# Design review: an antibody Fv against ApaG

The target was the protein ApaG from Gammaproteobacteria.

Target sequence: MSDYQIKVDIKTEYLPRQSEPRKQQYAFAYHIAIANQGSESAQLISRHWIIIDGNQARQEVKGQGVVGEQPLITPGETFRYSSGVILETEVGTMSGTYHMLSETGTPFDAPIPTFLLAIPNAVH

Starting Fv: VH: QITLKESGPTLVKPTQTLTLTCTVSGFSVSRYDVHWIRQPPGKALEWLGVIGVLGNTDYNAAFMSRLTITKDNSKNQVVLTMNNMDPVDTATYYCARLRYQPGDPSYWGQGTLVTVSS VL: DIQMTQSPSSLSASVGDRVTITCKASQDITLNLAWYQQKPGKAPKLLIYDASKRMTGVPDRFSGSGYGTDFTFTISSLQPEDIATYFCQQAHEIARTFGQGTKLEIK

The site spanned a loop running from Val67 to Thr74 and the strand residues from Glu77 to Ile86, with Leu15, Gln18, Gln43 and Gln64 among their neighbours. Binder residues carry the prefix H: or L: for the heavy or light chain, and target residues have no prefix. Numbering is sequential along each chain rather than by an antibody scheme.

In the starting design, the heavy chain faced Leu72, Glu77 and Phe79, while the light chain covered Gly68 and the stretch from Ser82 to Ile86. Each round was compared with the template, meaning the best design up to that point. All structures and outcomes here came from computation, not from measurements of binding.

## 1. L:T30N and L:A91L

Together, L:T30N in CDR-L1 and L:A91L in CDR-L3 were predicted to diminish binding greatly. L:Thr30 had hydrogen-bonded to Ser83 and rested against Gly84, while L:Ala91 had only grazed Val67 and Gly68. The variant could not be placed reliably on the target, so its contacts offered no explanation, and neither substitution could be blamed individually. The starting design remained the template.

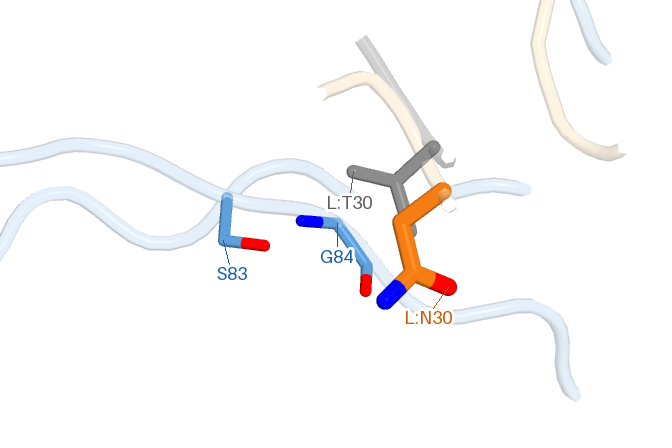
L:T30N beside Ser83 and Gly84, with the old side chain in gray, the new one in orange and target residues in blue. Throughout, dashed lines are the polar contacts of just the one model drawn; the text follows the consensus of the predictions, so the two can differ.

## 2. L:L31R and L:N32L

The variant carrying L:L31R and L:N32L, both in CDR-L1, was predicted to bind more weakly and was set aside. L:Leu31 had packed against Ser83, whereas arginine only brushed Ser82. L:Asn32 had hydrogen-bonded to Ser83 and the Ser82 backbone. Leucine, whose side chain cannot make such bonds, lay against Val67 instead.

The bond from L:Thr30 to Ser83 also disappeared. A looser hold on this strand probably outweighed the packing gained elsewhere, although the two substitutions were not separated.

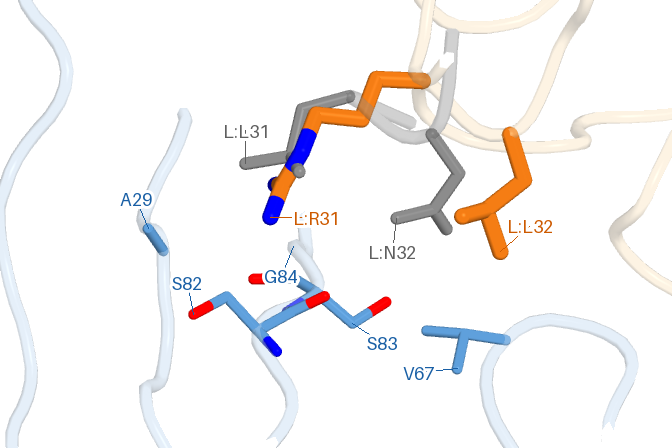
L:N32L and L:L31R with Ala29, Val67, Ser82, Ser83 and Gly84.

## 3. L:N32H

The single CDR-L1 substitution L:N32H was predicted to diminish binding sharply, and the template stood. It replaced the asparagine that bonded to Ser82 and Ser83 with a larger ring. Histidine can also form hydrogen bonds, but its geometry may have suited these surroundings poorly. No dependable model of the complex emerged to check that idea.

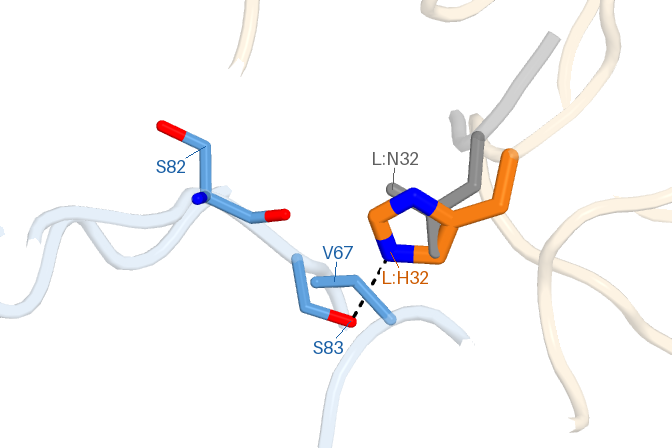
L:N32H near Val67, Ser82 and Ser83.

## 4. H:V53A

With H:V53A in CDR-H2, the Fv was predicted to bind more tightly. Alanine kept the contact that valine had made with Leu72, and nearby H:Asn56 gained a hydrogen bond to Gln43. Removing the branched side chain may have let the loop settle more favorably while leaving a nonpolar surface against the target's leucine. This variant became the template.

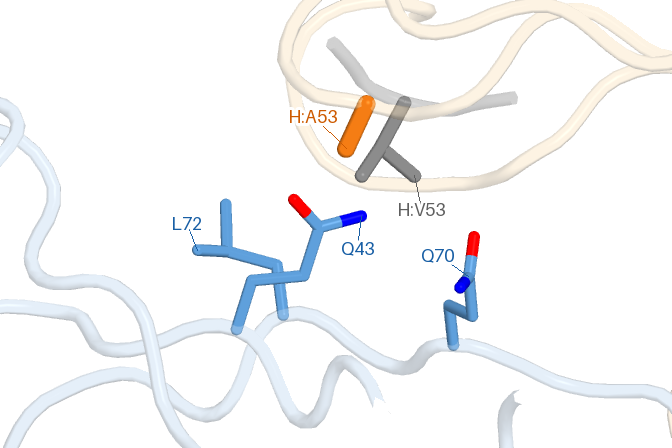
H:V53A with Gln43, Gln70 and Leu72.

## 5. H:P102D and L:I94H

Pairing H:P102D in CDR-H3 with L:I94H in CDR-L3 was predicted to diminish binding, so neither was kept. H:Pro102 had packed against Arg80. Aspartate hardly reached that residue and formed no salt bridge, despite the opposite charges. L:Ile94 had touched Gln64, Gly68 and Gln70, of which histidine retained only Gln70.

Lost packing at either position could have been responsible. A new hydrogen bond from the framework residue L:Tyr67 to the Phe28 backbone evidently did not compensate.

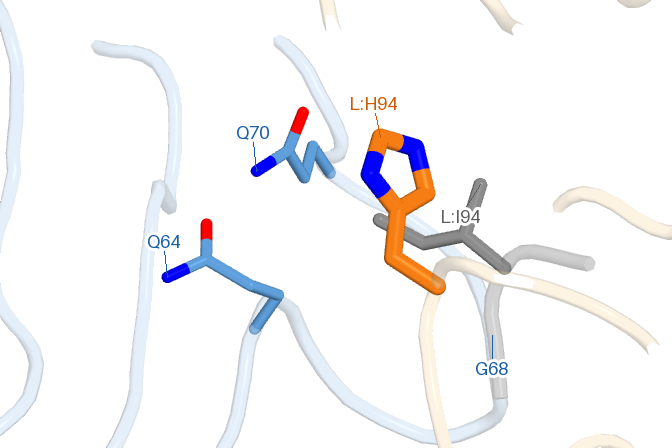
L:I94H beside Gln64, Gly68 and Gln70.

## 6. L:L31F

L:L31F in CDR-L1 left predicted binding essentially unchanged. The aromatic ring extended leucine's contact with Ser83 to include Ala29 and Ser82, but both L:Thr30 and L:Asn32 lost their hydrogen bonds to Ser83. Broader packing and poorer polar contacts appeared to cancel out. The template kept leucine.

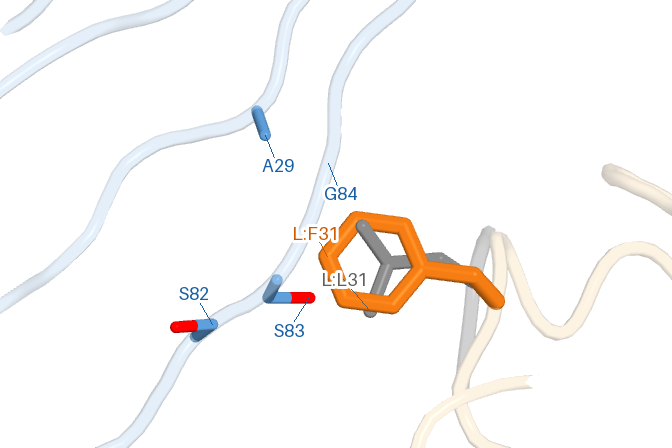
L:L31F with Ala29, Ser82, Ser83 and Gly84.

## 7. H:Q101Y

The CDR-H3 variant H:Q101Y was predicted to bind more weakly and was not carried forward. Glutamine had lain against Phe79 while its amide bonded to the Arg80 backbone. Tyrosine preserved the Phe79 contact but hydrogen-bonded to Glu77 instead. A bond to a flexible side chain may have been a poor exchange for one to the strand's backbone.

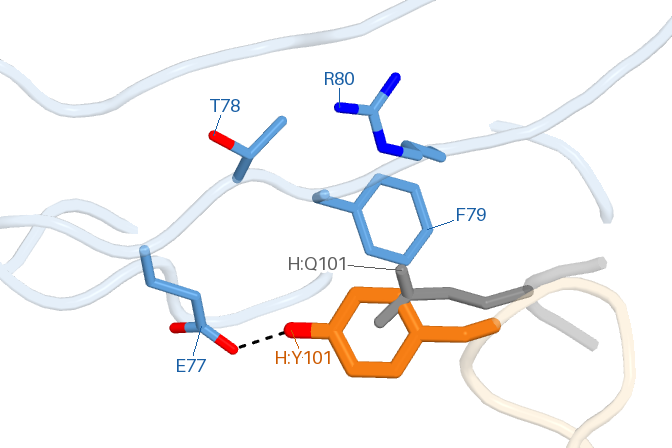
H:Q101Y alongside Glu77, Thr78, Phe79 and Arg80.

## 8. H:D33S

H:D33S in CDR-H1 was predicted to boost binding. The aspartate had sat close to Glu69, bringing two negative charges together. Serine was small and neutral and made only marginal contact with that glutamate, so the gain most likely came from relieving repulsion. The substitution joined H:V53A in the template.

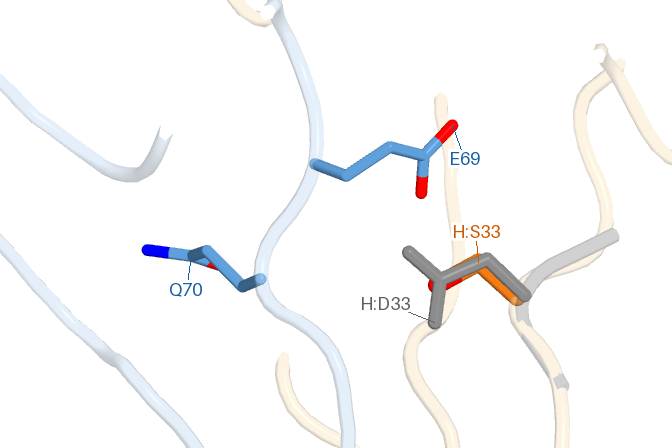
H:D33S near Glu69 and Gln70.

## 9. H:R31Y and H:Q101L

An Fv with H:R31Y in CDR-H1 and H:Q101L in CDR-H3 was predicted to bind far more weakly. H:Arg31 had packed against Thr74 and formed a salt bridge with Glu77. Tyrosine touched Leu72 and Thr74 but could not replace the charge. At H:101, leucine stayed against Phe79 but lost glutamine's bond to the Arg80 backbone.

Both positions thus retained packing while giving up a polar interaction. That probably accounted for the decline, though the share of each was unknown. Neither substitution was retained.

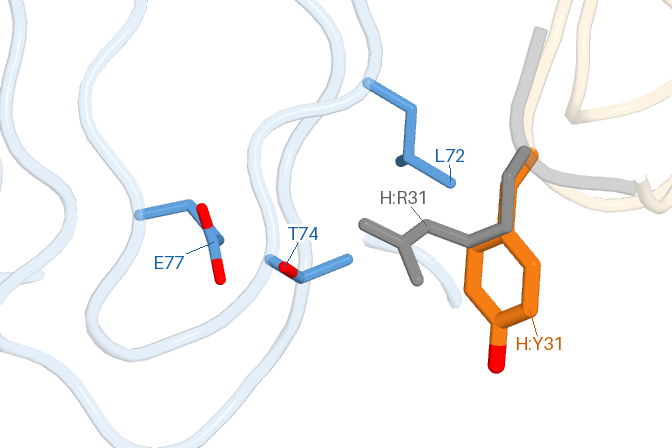
H:R31Y with Leu72, Thr74 and Glu77.

## 10. L:L31N

On its own, L:L31N in CDR-L1 was predicted to diminish binding severely, and leucine stayed. Where leucine had packed against Ser83, asparagine only skimmed Ser82 and Ser83. L:Thr30 lost its bond to Ser83, and the effect reached the heavy chain, where H:Gln101 lost its backbone bond and H:Pro102 its packing at Arg80. This suggested that a hydrophobic side chain at L:31 helped seat both chains along the strand.

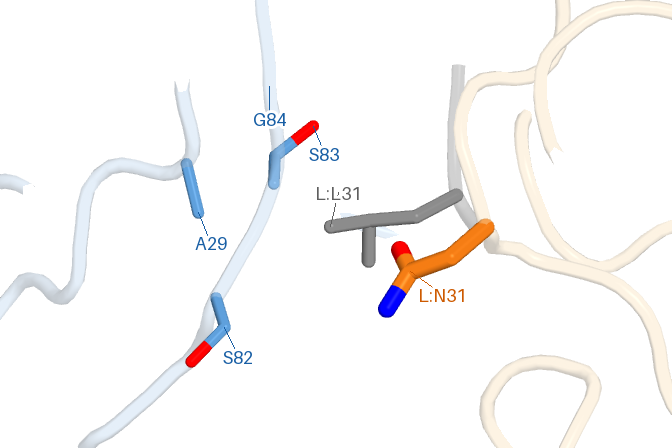
L:L31N beside Ala29, Ser82, Ser83 and Gly84.

## 11. H:Q101Y

Repeated on the template that now contained H:D33S, H:Q101Y was again predicted to diminish binding and was dropped. Tyrosine still met Phe79, but this time no bond to Glu77 replaced the one lost at the Arg80 backbone. Both tests pointed to glutamine as the better fit for this part of the strand.

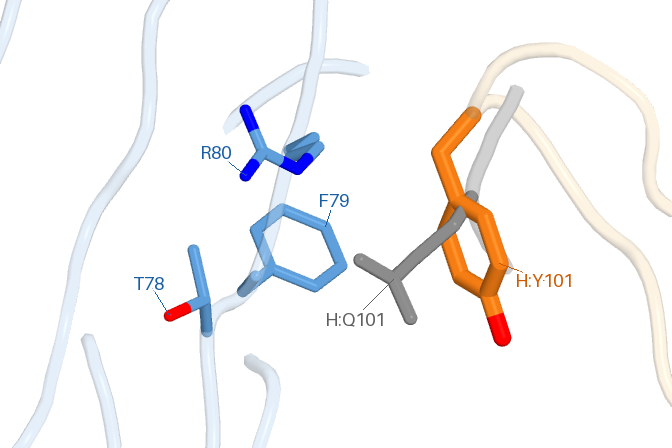
H:Q101Y with Thr78, Phe79 and Arg80.

## 12. L:L31Q and L:D50Q

Combining L:L31Q in CDR-L1 with L:D50Q in CDR-L2 gave a variant predicted to bind much more weakly. L:Gln31 still packed against Ser83, and L:Gln50 bonded to the backbone of Ser82, a residue the aspartate had scarcely reached. However, L:Asn32 lost its own bond to that backbone, L:Thr30 lost its bond to Ser83, and L:Tyr67 no longer packed against Gly84.

The new bond may have displaced an existing one, or a polar residue at L:31 may again have been costly. The template was unchanged.

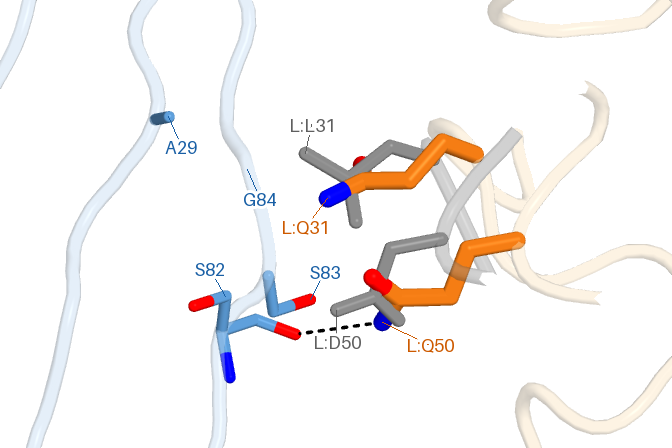
L:L31Q and L:D50Q near Ala29, Ser82, Ser83 and Gly84.

## 13. L:R96V

After L:R96V in CDR-L3, the Fv was predicted to bind more weakly. Arginine had packed against Gly68, bonded to its backbone and formed a salt bridge with Glu69. Valine made no persistent contact with the target, and H:Leu54 also lost its packing against Glu103. The position seemed to need arginine's reach and polar tip, so the template retained it.

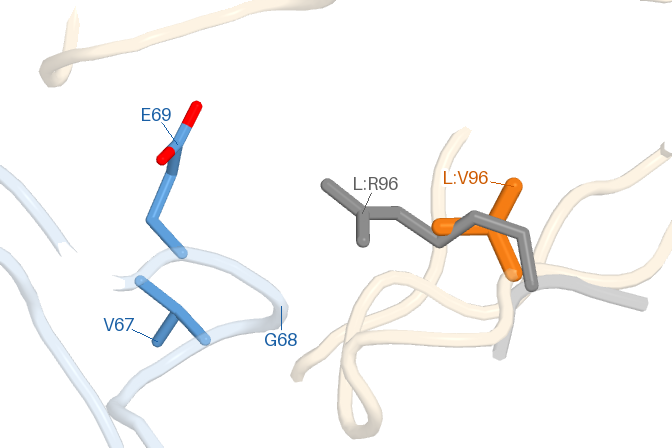
L:R96V with Val67, Gly68 and Glu69.

## 14. L:N32H and L:A91Y

L:N32H in CDR-L1 and L:A91Y in CDR-L3 were together predicted to boost binding, and both entered the template. Histidine preserved asparagine's bonds to Ser83 and the Ser82 backbone while adding packing against Val67 and Ser83. Tyrosine kept the backbone-to-backbone bond that L:Ala91 made with Gly68 in the preceding template, and it also met Val67. In CDR-H3, H:Arg99 gained contact with Phe79, while H:Tyr100 lost its contacts with Pro71, Leu72 and Phe79.

Histidine alone had fared very poorly in round 3, so the two rings may have supported each other around Val67. However, L:A91Y was never tested alone, and the heavy chain had changed since that round, which left the source of the gain unresolved.

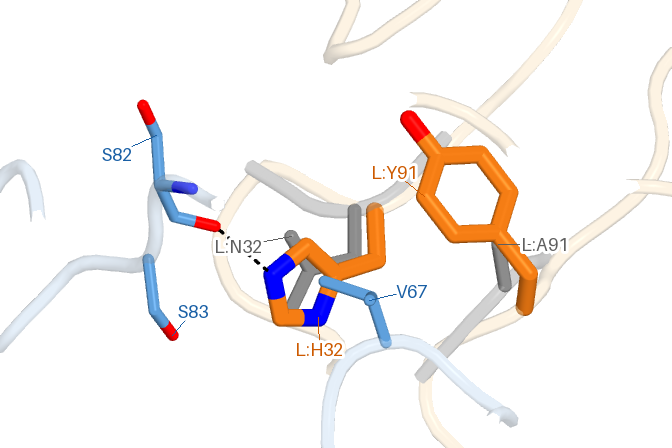
L:N32H and L:A91Y with Val67, Ser82 and Ser83.

## 15. H:S30A

The CDR-H1 variant H:S30A was predicted to bind about as tightly as the template. Serine and alanine each made only glancing contact with Leu72, suggesting that the hydroxyl contributed little at this edge of the interface. Serine was kept.

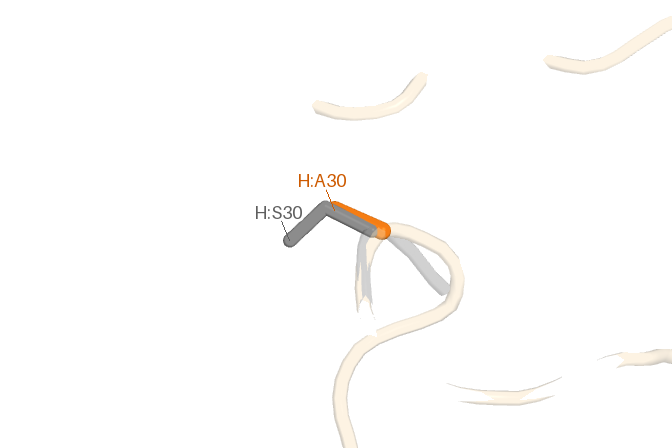
H:S30A, with no target residue close enough to be drawn.

## The final design and what the predictions favored

The best design came from round 14 and carried H:D33S, H:V53A, L:N32H and L:A91Y. It was predicted to bind far more tightly than the starting Fv, and its interface was modelled with confidence.

Final Fv: VH: QITLKESGPTLVKPTQTLTLTCTVSGFSVSRYSVHWIRQPPGKALEWLGVIGALGNTDYNAAFMSRLTITKDNSKNQVVLTMNNMDPVDTATYYCARLRYQPGDPSYWGQGTLVTVSS VL: DIQMTQSPSSLSASVGDRVTITCKASQDITLHLAWYQQKPGKAPKLLIYDASKRMTGVPDRFSGSGYGTDFTFTISSLQPEDIATYFCQQYHEIARTFGQGTKLEIK

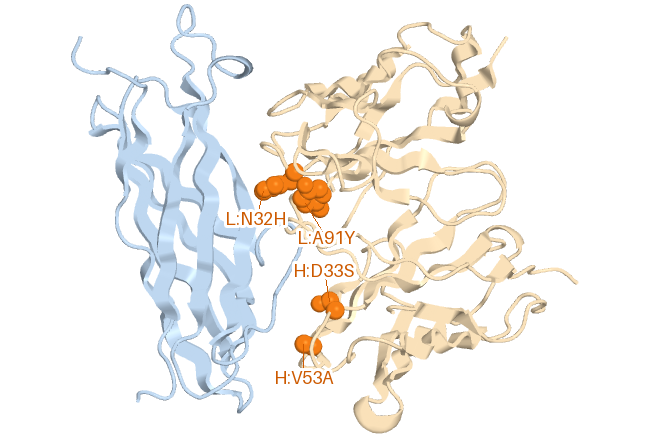
The whole final complex, with ApaG in pale blue, the Fv in pale orange and the side chains that differ from the start as orange spheres.

Along Ser82 to Ile86, the predictions favored hydrogen bonding flanked by nonpolar packing. L:31 did best with leucine or phenylalanine, and every variant with a polar or charged residue there fell behind. L:32 suited a side chain able to bond to Ser82 and Ser83, with histidine succeeding only in the design that also placed L:Tyr91 against Val67. L:Tyr67 covered Leu15, Gln18 and Gly84 to Ile86, though it was never varied.

Around the target's loop, the predictions favored a small residue at H:53 against Leu72, a neutral one at H:33 near Glu69, and arginine at L:96 reaching Gly68. Beside Phe79, glutamine was preferred to tyrosine at H:101. The final model no longer showed the L:Arg96 salt bridge or the H:Gln101 backbone bond, so those particular interactions may depend on context. A positive charge at H:31 facing Glu77, and nonpolar packing from L:Ile94 and H:Pro102, also looked worth keeping, on the evidence of paired substitutions only.

Overall, the predictions argued against placing an acid beside Glu69, making L:31 polar, or giving up the polar contacts along the strand for packing alone.